# Minibinder design against an OmpR family response regulator

The target is a DNA-binding response regulator of the OmpR family from Actinomycetes, possibly a single domain of it: MAAQRVLVAEDDPDIGLLIDFKLAQAGLDVITVADGAVVLDRARATEPDLFLLDVHLPGRSGLELCADLRQDPITRDKPIMLLSGGAHQWEIDEGLAAGANEYLVKPFSPAKLLEHVQNLLSAP

The starting design is a 63-residue minibinder: QLSDEELIKAVKELSKLVKEILKNGSIEEAAKAVKERVDKQPPKDKELWRLIADRLFEILEKQ

The two are predicted to dock like this:
Amino acid sequence: MAAQRVLVAEDDPDIGLLIDFKLAQAGLDVITVADGAVVLDRARATEPDLFLLDVHLPGRSGLELCADLRQDPITRDKPIMLLSGGAHQWEIDEGLAAGANEYLVKPFSPAKLLEHVQNLLSAP
Amino acid sequence: QLSDEELIKAVKELSKLVKEILKNGSIEEAAKAVKERVDKQPPKDKELWRLIADRLFEILEKQ
């Protein structure tokens, strides 16, 4: 089977490497970008199976990206997971309302992040 | 679980080391320093640290 592809948008290089390495070790094909502004073009070029987006990104926020991805026929049905330091319920609700399937709070367990990614990738 | 703790440690230490060196140095100097840091790890952790280092430089080259 071809490896499933995850596009990770995260501007903190430590968090980006952590996620990239953990997902790649599980056999996923990982594309990591640090600038929200490039996510849509990269998504069209690489057709990821899942998006993992930090809410706070330079260029374009994770919330704005959720809306963009839900409007594009190529990406609108793909699972989206948000990452954020914001743990208040209203922040989580805002992310889900923007189109995300899940919301994960920083700091997170790499093993737990992988579990959530794998669950989203395996959903019918 | 121990793997996740060592992963987080390796990411933080290697990223910090590379960032500090690249302020005034080259990628080649960063690679040398990273190799030295990996070689200092206990034998049980060296492969993990080496794989993380390899991935770090792959990402840096693609940017």

The site centers on a target helix carrying the hydrophobic Leu17, Leu18 and Phe21, bordered by Asp14, Asp20 and Lys22. Target Pro110 and Ala111 sit alongside on another helix. The binder covers this surface with its helices 1 and 3.

All structures and outcomes here are computed, and none is measured. Each step changes the incumbent, meaning the best design so far, and is compared with it.

## The charged border of the site

Step 1 makes S15G in helix 1 and R55Q in helix 3. Binder Ser15 hydrogen-bonds to target Asp14, while binder Arg55 lies against target Leu17 and forms a salt bridge with Asp20. The pair is predicted to be severely damaging, and no reliable complex is modelled. Glycine lacks the hydroxyl and glutamine the charge, so either change could leave an acidic target residue without its partner.

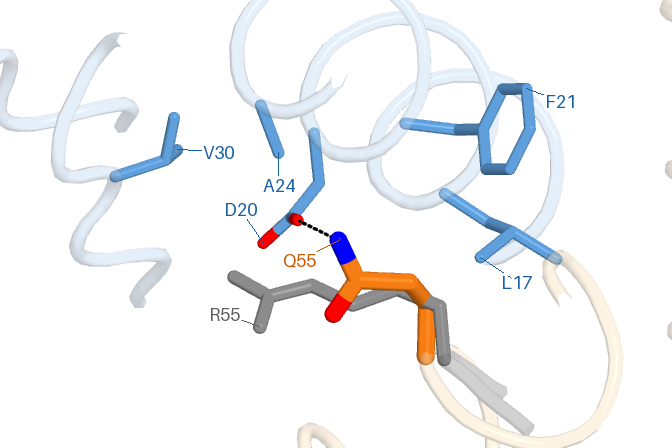
R55Q near target Leu17, Asp20 and Phe21, with the old side chain gray, the new one orange and target residues blue. These views use one predicted model apiece and draw its polar contacts as dashes; the discussion ignores those that don't recur across predictions.

Step 2 combines D4E with I52V. Binder Asp4, early in helix 1, forms a salt bridge with target Lys22, touches Pro110 and Ala111, and hydrogen-bonds to the Ala111 backbone. Binder Ile52, in helix 3, rests on target Phe21. The predicted effect is neutral, so the incumbent stays. Glu4 keeps Pro110 and the backbone bond and gains a hydrogen bond to target Ser109, although binder residues 4 and 7 both lose Lys22. Val52 still meets Phe21, and the gains and losses may simply balance.

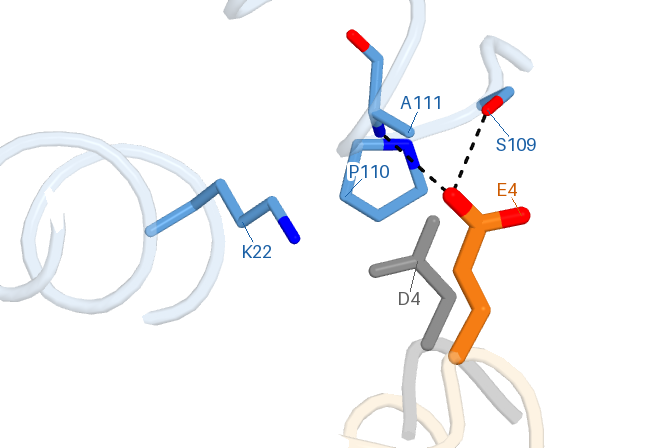
D4E with target Lys22, Ser109, Pro110 and Ala111.

Step 3 tries D4K and I8V. Binder Asp4 is the partner of target Lys22, and binder Ile8, a turn further along, contacts target Leu18 and Pro110. The variant is far inferior by the score, with no credible placement on the target. A positive charge near Lys22 may be repelled, and valine offers the hydrophobic surface less to touch, but the two effects cannot be separated.

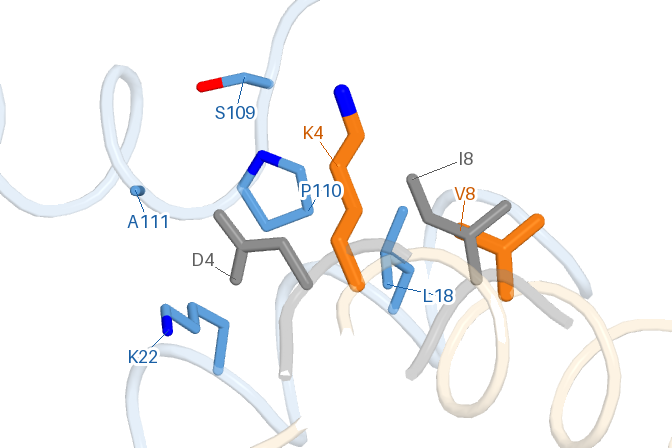
D4K and I8V beside target Leu18, Lys22, Pro110 and Ala111.

Step 4 pairs L7V with R55Q. Binder Leu7 reaches from helix 1 to target Leu18, Phe21, Lys22 and Pro110, and binder Arg55 holds target Asp20. These changes are predicted to be strongly deleterious, leaving the binding mode uncertain. Suspicion falls on the lost arginine, common to this step and step 1, though valine may also be too short to replace Leu7.

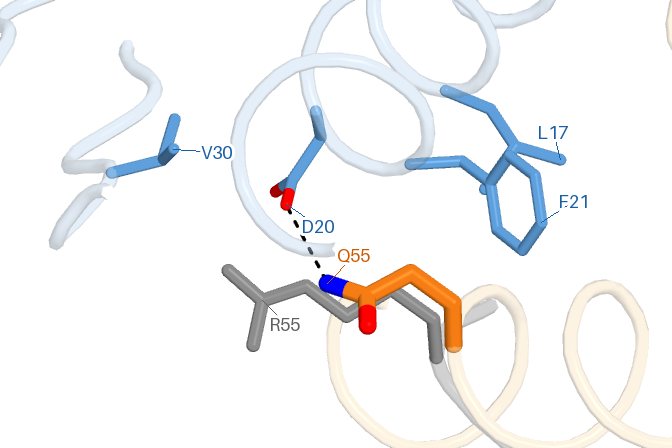
R55Q with target Leu17, Asp20, Phe21 and Val30.

## Helix 3 at target Phe21

Step 5 introduces L51G and I52V, at helix 3 neighbors that both lean on target Phe21. Together they are predicted to be tolerated without benefit, and neither is kept. Val52 maintains its contact while Gly51 only grazes the ring, suggesting that the leucine's contact is dispensable.

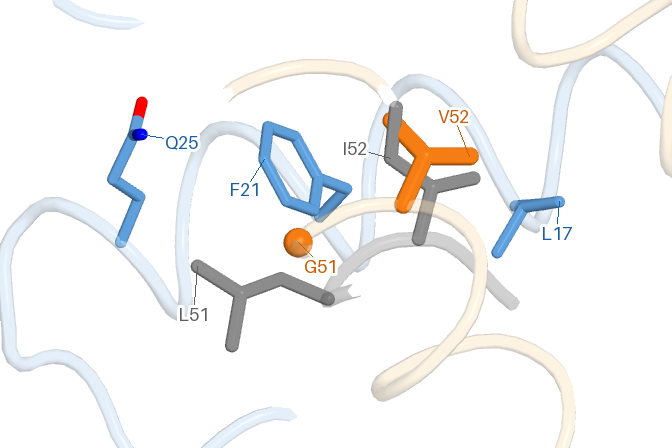
L51G and I52V near target Leu17, Phe21 and Gln25.

Step 6 makes L51G alone, removing the binder leucine that lies against target Phe21. The change is predicted to be highly beneficial, and this design becomes the incumbent. Gly51 itself hardly meets the target, but its neighbors shift: binder Ile52 and Ile59 now reach target Leu17, and binder Arg55 trades Leu17 for Ala24. Removing bulk plausibly lets helix 3 settle into a better position. The contacts do not establish why the benefit is absent alongside I52V in step 5.

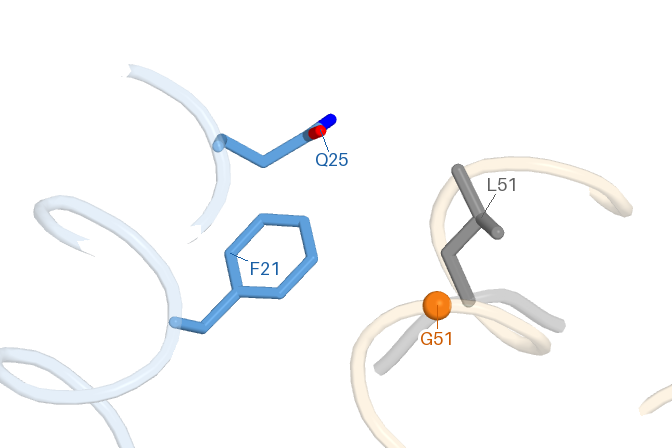
L51G beside target Phe21 and Gln25.

## The two ends of the interface

Step 7 makes D4E and I8F. In the new incumbent, binder Asp4 touches target Pro110 and hydrogen-bonds to Ser109 and the Ala111 backbone, while binder Ile8 sits on target Leu18 and Pro110. The result is superior by the score, and both changes are carried forward. Glu4 keeps Ser109 and Pro110 but gives up the Ala111 bond, and Phe8 has the same partners as isoleucine. Its ring may cover them more fully, although the gain belongs to the pair.

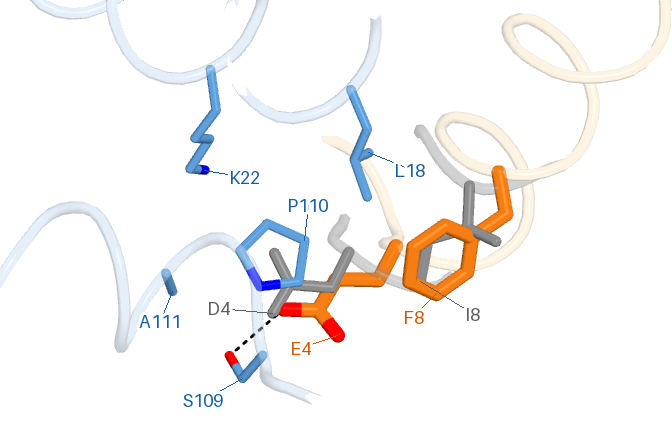
D4E and I8F with target Leu18, Ser109, Pro110 and Ala111.

Step 8 combines the reversion E4D with I59T. Binder Glu4 contacts target Ser109 and Pro110, and binder Ile59, late in helix 3, spans target Leu17, Asp20 and Thr32. The prediction is strongly deleterious. Asp4 keeps the same partners, but Thr59 makes no lasting contact. Binder Ile52 also loses target Leu17, and binder Arg55 loses Ala24 and a hydrogen bond to the Val30 backbone. The smaller, more polar threonine is the likelier cause, since the losses cluster on helix 3.

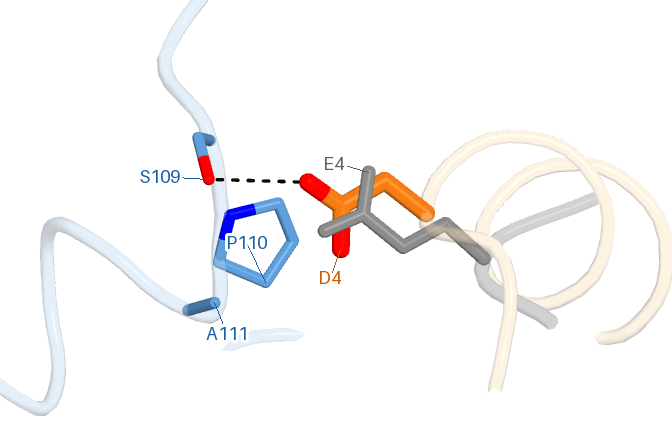
E4D next to target Ser109, Pro110 and Ala111.

## Helix 3 along target Leu17, Asp20 and Phe21

Step 9 tests L48R and I52M. Binder Leu48 rests on target Phe21, and binder Ile52 on both Leu17 and Phe21. This combination is predicted to be very damaging, and the complex cannot be modelled with confidence. Arginine brings charge to a hydrophobic contact, and flexible methionine may fit less well than a branched side chain. Either could be responsible.

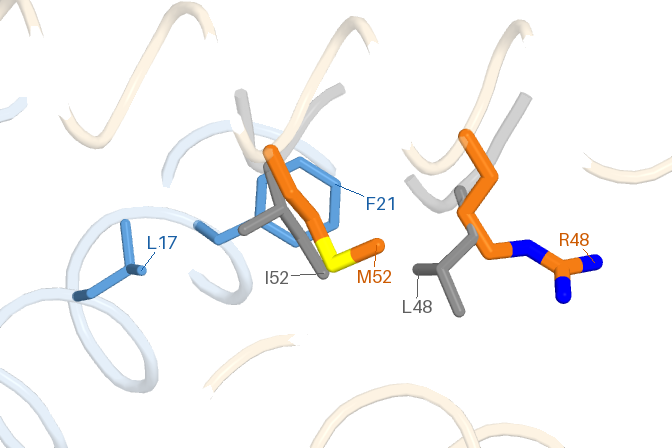
L48R and I52M with target Leu17 and Phe21.

Step 10 isolates I52V, shortening the binder side chain that contacts target Leu17 and Phe21. It is predicted to be neutral, and isoleucine stays. Valine reaches both partners, so the extra methyl group appears to add little in this design.

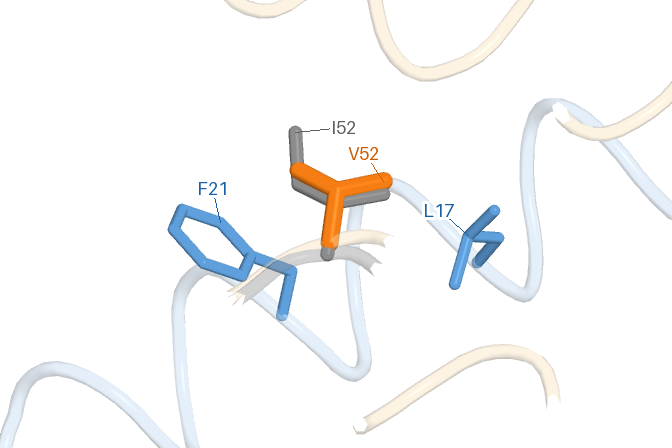
I52V against target Leu17 and Phe21.

Step 11 makes I52Y and R55H. Binder Ile52 lies on target Leu17 and Phe21. Binder Arg55 now runs along target Asp20, Phe21 and Ala24, with a salt bridge to Asp20 and a hydrogen bond to the Val30 backbone. The design is markedly inferior by the score, and no dependable binding mode emerges. Tyrosine may crowd a space that valine can fill, while histidine lacks arginine's reach and is mostly uncharged.

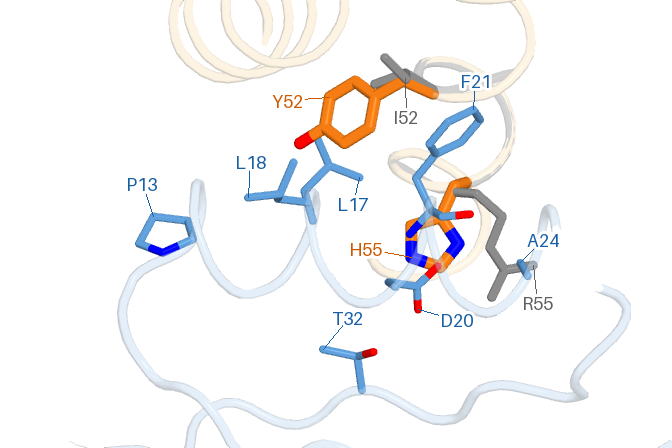
I52Y and R55H, laid onto the earlier design's pose, with target Leu17, Asp20, Phe21 and Ala24.

Step 12 combines Q1E and G51F. Binder Gln1, in the N-terminal loop, has no persistent target contact, and binder Gly51 only brushes target Phe21. The predicted effect is severely deleterious, with no trustworthy complex. Phe51 is the more probable cause, because it restores bulk where removing leucine helps, though the new terminal charge is not tested separately.

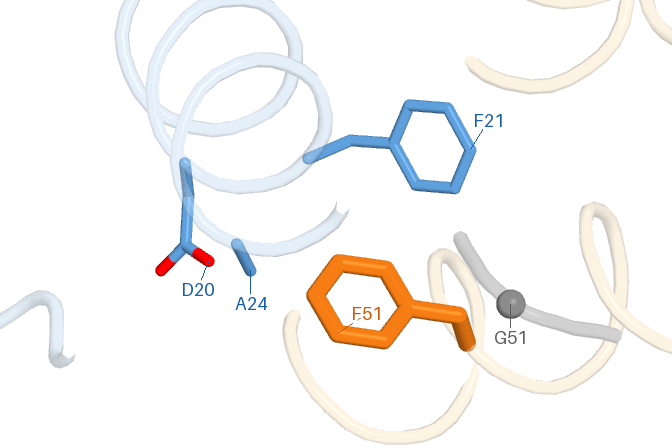
G51F near target Asp20, Phe21 and Ala24.

## The polar rim and the hydrophobic center

Step 13 makes S15N and K62N. Binder Ser15 hydrogen-bonds to target Asp14, and binder Lys62, at the end of helix 3, makes only glancing contact with target Arg42. The pair is predicted to be advantageous and joins the incumbent. Asn15 keeps the Asp14 bond, touches target Pro13 and hydrogen-bonds to its backbone. Asn62 gains a hydrogen bond to Arg42 involving backbone atoms. The longer amide at 15 and the removal of a positive charge near Arg42 could each contribute.

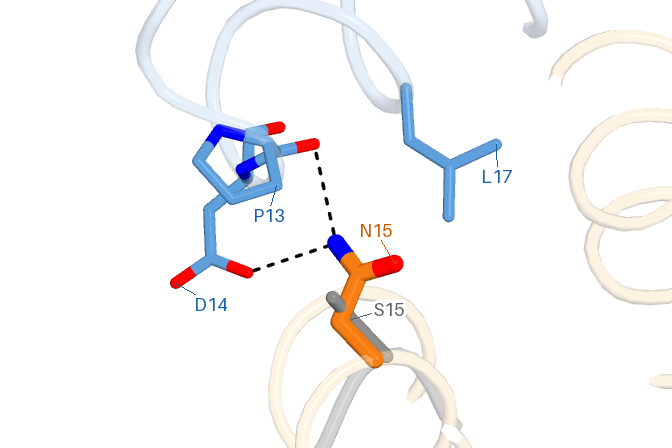
S15N with target Pro13, Asp14 and Leu17.

Step 14 introduces V11R and N15R in helix 1. Binder Val11 nestles among target Asp14, Leu17 and Leu18, while binder Asn15 bonds to target Pro13 and Asp14. Predicted damage is severe, and the binder's position becomes uncertain. Although Asp14 might attract arginine, position 11 probably cannot fit a long, charged side chain against the leucines, and Arg15 may forfeit the short hydrogen-bonding arrangement.

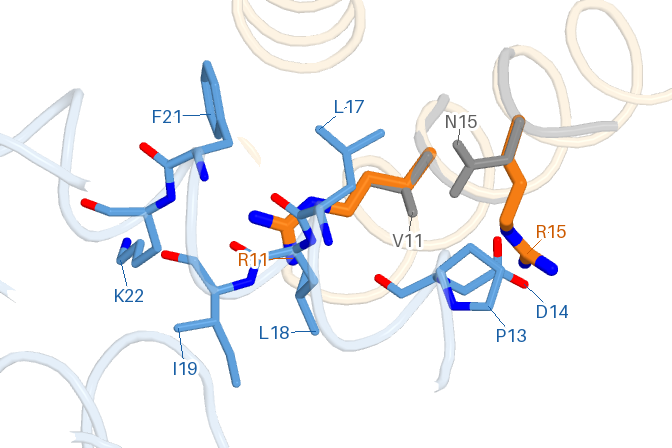
V11R and N15R, laid onto the earlier design's pose, with target Pro13, Asp14, Leu17 and Leu18.

Step 15 tries I59K and Q63H. Binder Ile59 contacts target Leu17, Asp20 and Thr32, and the binder's terminal Gln63 hydrogen-bonds to the Thr32 backbone. The changes are predicted to be deleterious. Lys59 forms a salt bridge with target Asp20 and bonds to the Val30 backbone, but leaves Leu17 and Thr32, and His63 has no stable partner. Binder Arg55 loses its Val30 bond and its packing against Asp20, and binder Asn15 no longer packs against Pro13, though binder Glu4 regains a bond to Ser109. Lysine seems to compete with Arg55 while giving up hydrophobic contact.

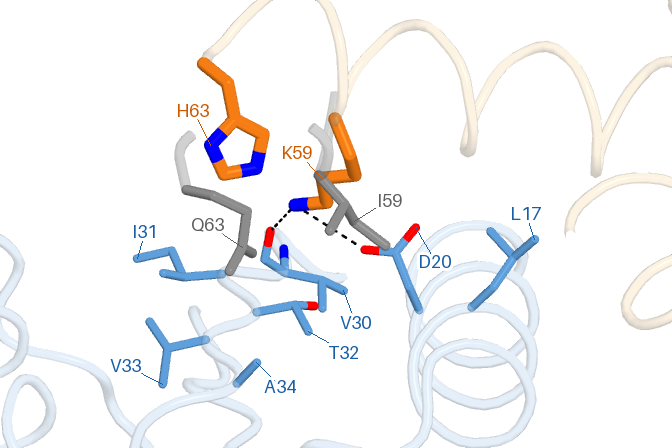
I59K and Q63H with target Leu17, Asp20, Val30 and Thr32.

Step 16 makes F8M, replacing the binder ring that covers target Leu18 and Pro110. The score is essentially level, so Phe8 stays. Met8 touches only Leu18, which binder Val11 no longer contacts. These losses have no evident cost, suggesting some latitude among large hydrophobic residues here.

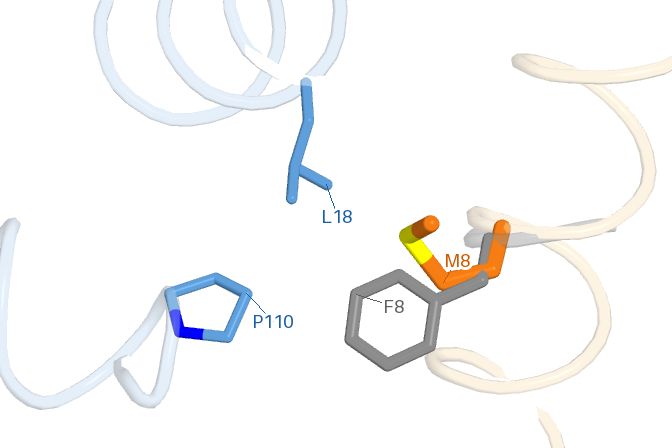
F8M beside target Leu18 and Pro110.

Step 17 pairs L7I with I59F. Binder Leu7 contacts target Leu18, Phe21 and Pro110, and binder Ile59 contacts target Leu17, Asp20 and Thr32. The variant is inferior by the score. Ile7 loses Pro110, while Phe59 keeps Thr32 but exchanges Leu17 and Asp20 for target Gly16. Both remain hydrophobic, so shape at one or both positions is the likely problem.

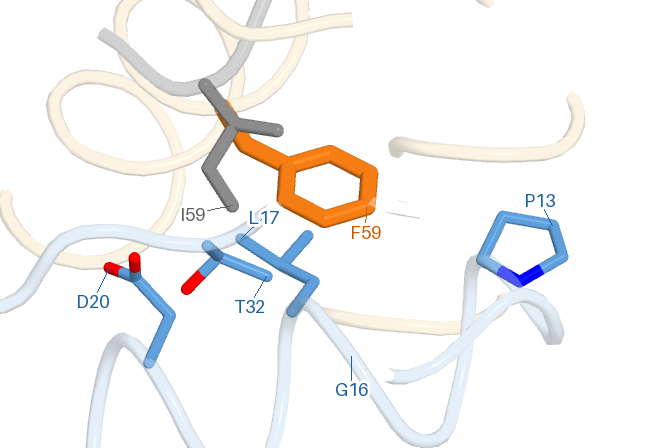
I59F with target Gly16, Leu17, Asp20 and Thr32.

Step 18 applies I52V to the current incumbent, where binder Ile52 still sits on target Leu17 and Phe21. The change is again predicted to be neutral and is not kept. Valine preserves both contacts, consistent with a position that accepts either compact, branched side chain.

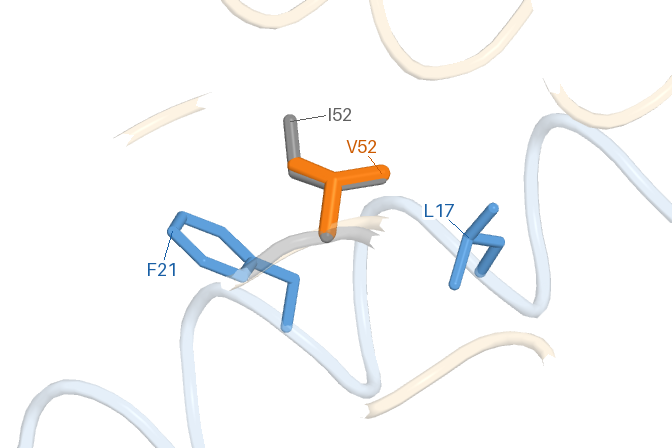
I52V in contact with target Leu17 and Phe21.

## What the target asks of a binder

The best design is the one from step 13, which carries D4E, I8F, S15N, L51G and K62N: QLSEEELFKAVKELNKLVKEILKNGSIEEAAKAVKERVDKQPPKDKELWRGIADRLFEILENQ

It is far superior to the start by the score, and its interface is modelled with confidence.

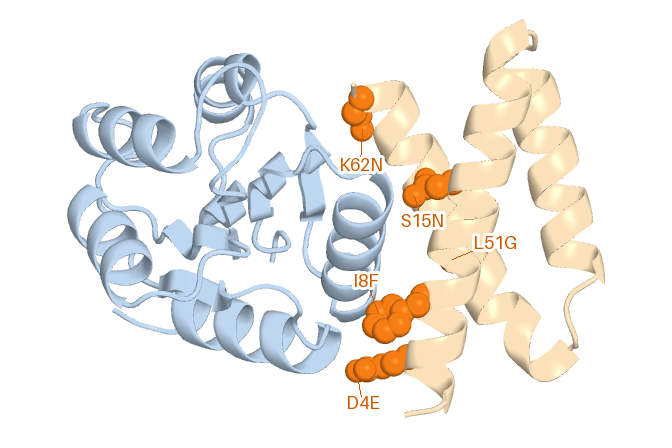
The final complex, with the target pale blue, the binder pale orange and side chains that differ from the start as orange spheres.

The predictions favor a hydrophobic center over target Leu17, Leu18, Phe21 and Pro110. Binder helix 1 supplies Leu7, Val11 and Phe8, for which methionine can substitute. Helix 3 supplies Leu48, isoleucine or valine at 52, Leu56, which is never varied, and Ile59. Glycine at binder position 51 gives the clearest single predicted gain, apparently by making room beside Phe21.

At the rim, they favor binder Arg55 against target Asp20 and the Val30 backbone, Asn15 against Pro13 and Asp14, and an acidic residue at position 4 near Ser109 and Pro110. Binder Asn62 and Gln63 extend the interface to target Arg42 and Thr32.

The predictions argue against bulk at binder position 51, positive charge at 4, 11 or 48, and replacing Arg55 or Ile59. Apart from position 51, these cautions rest wholly on paired changes, so the individual costs remain uncertain.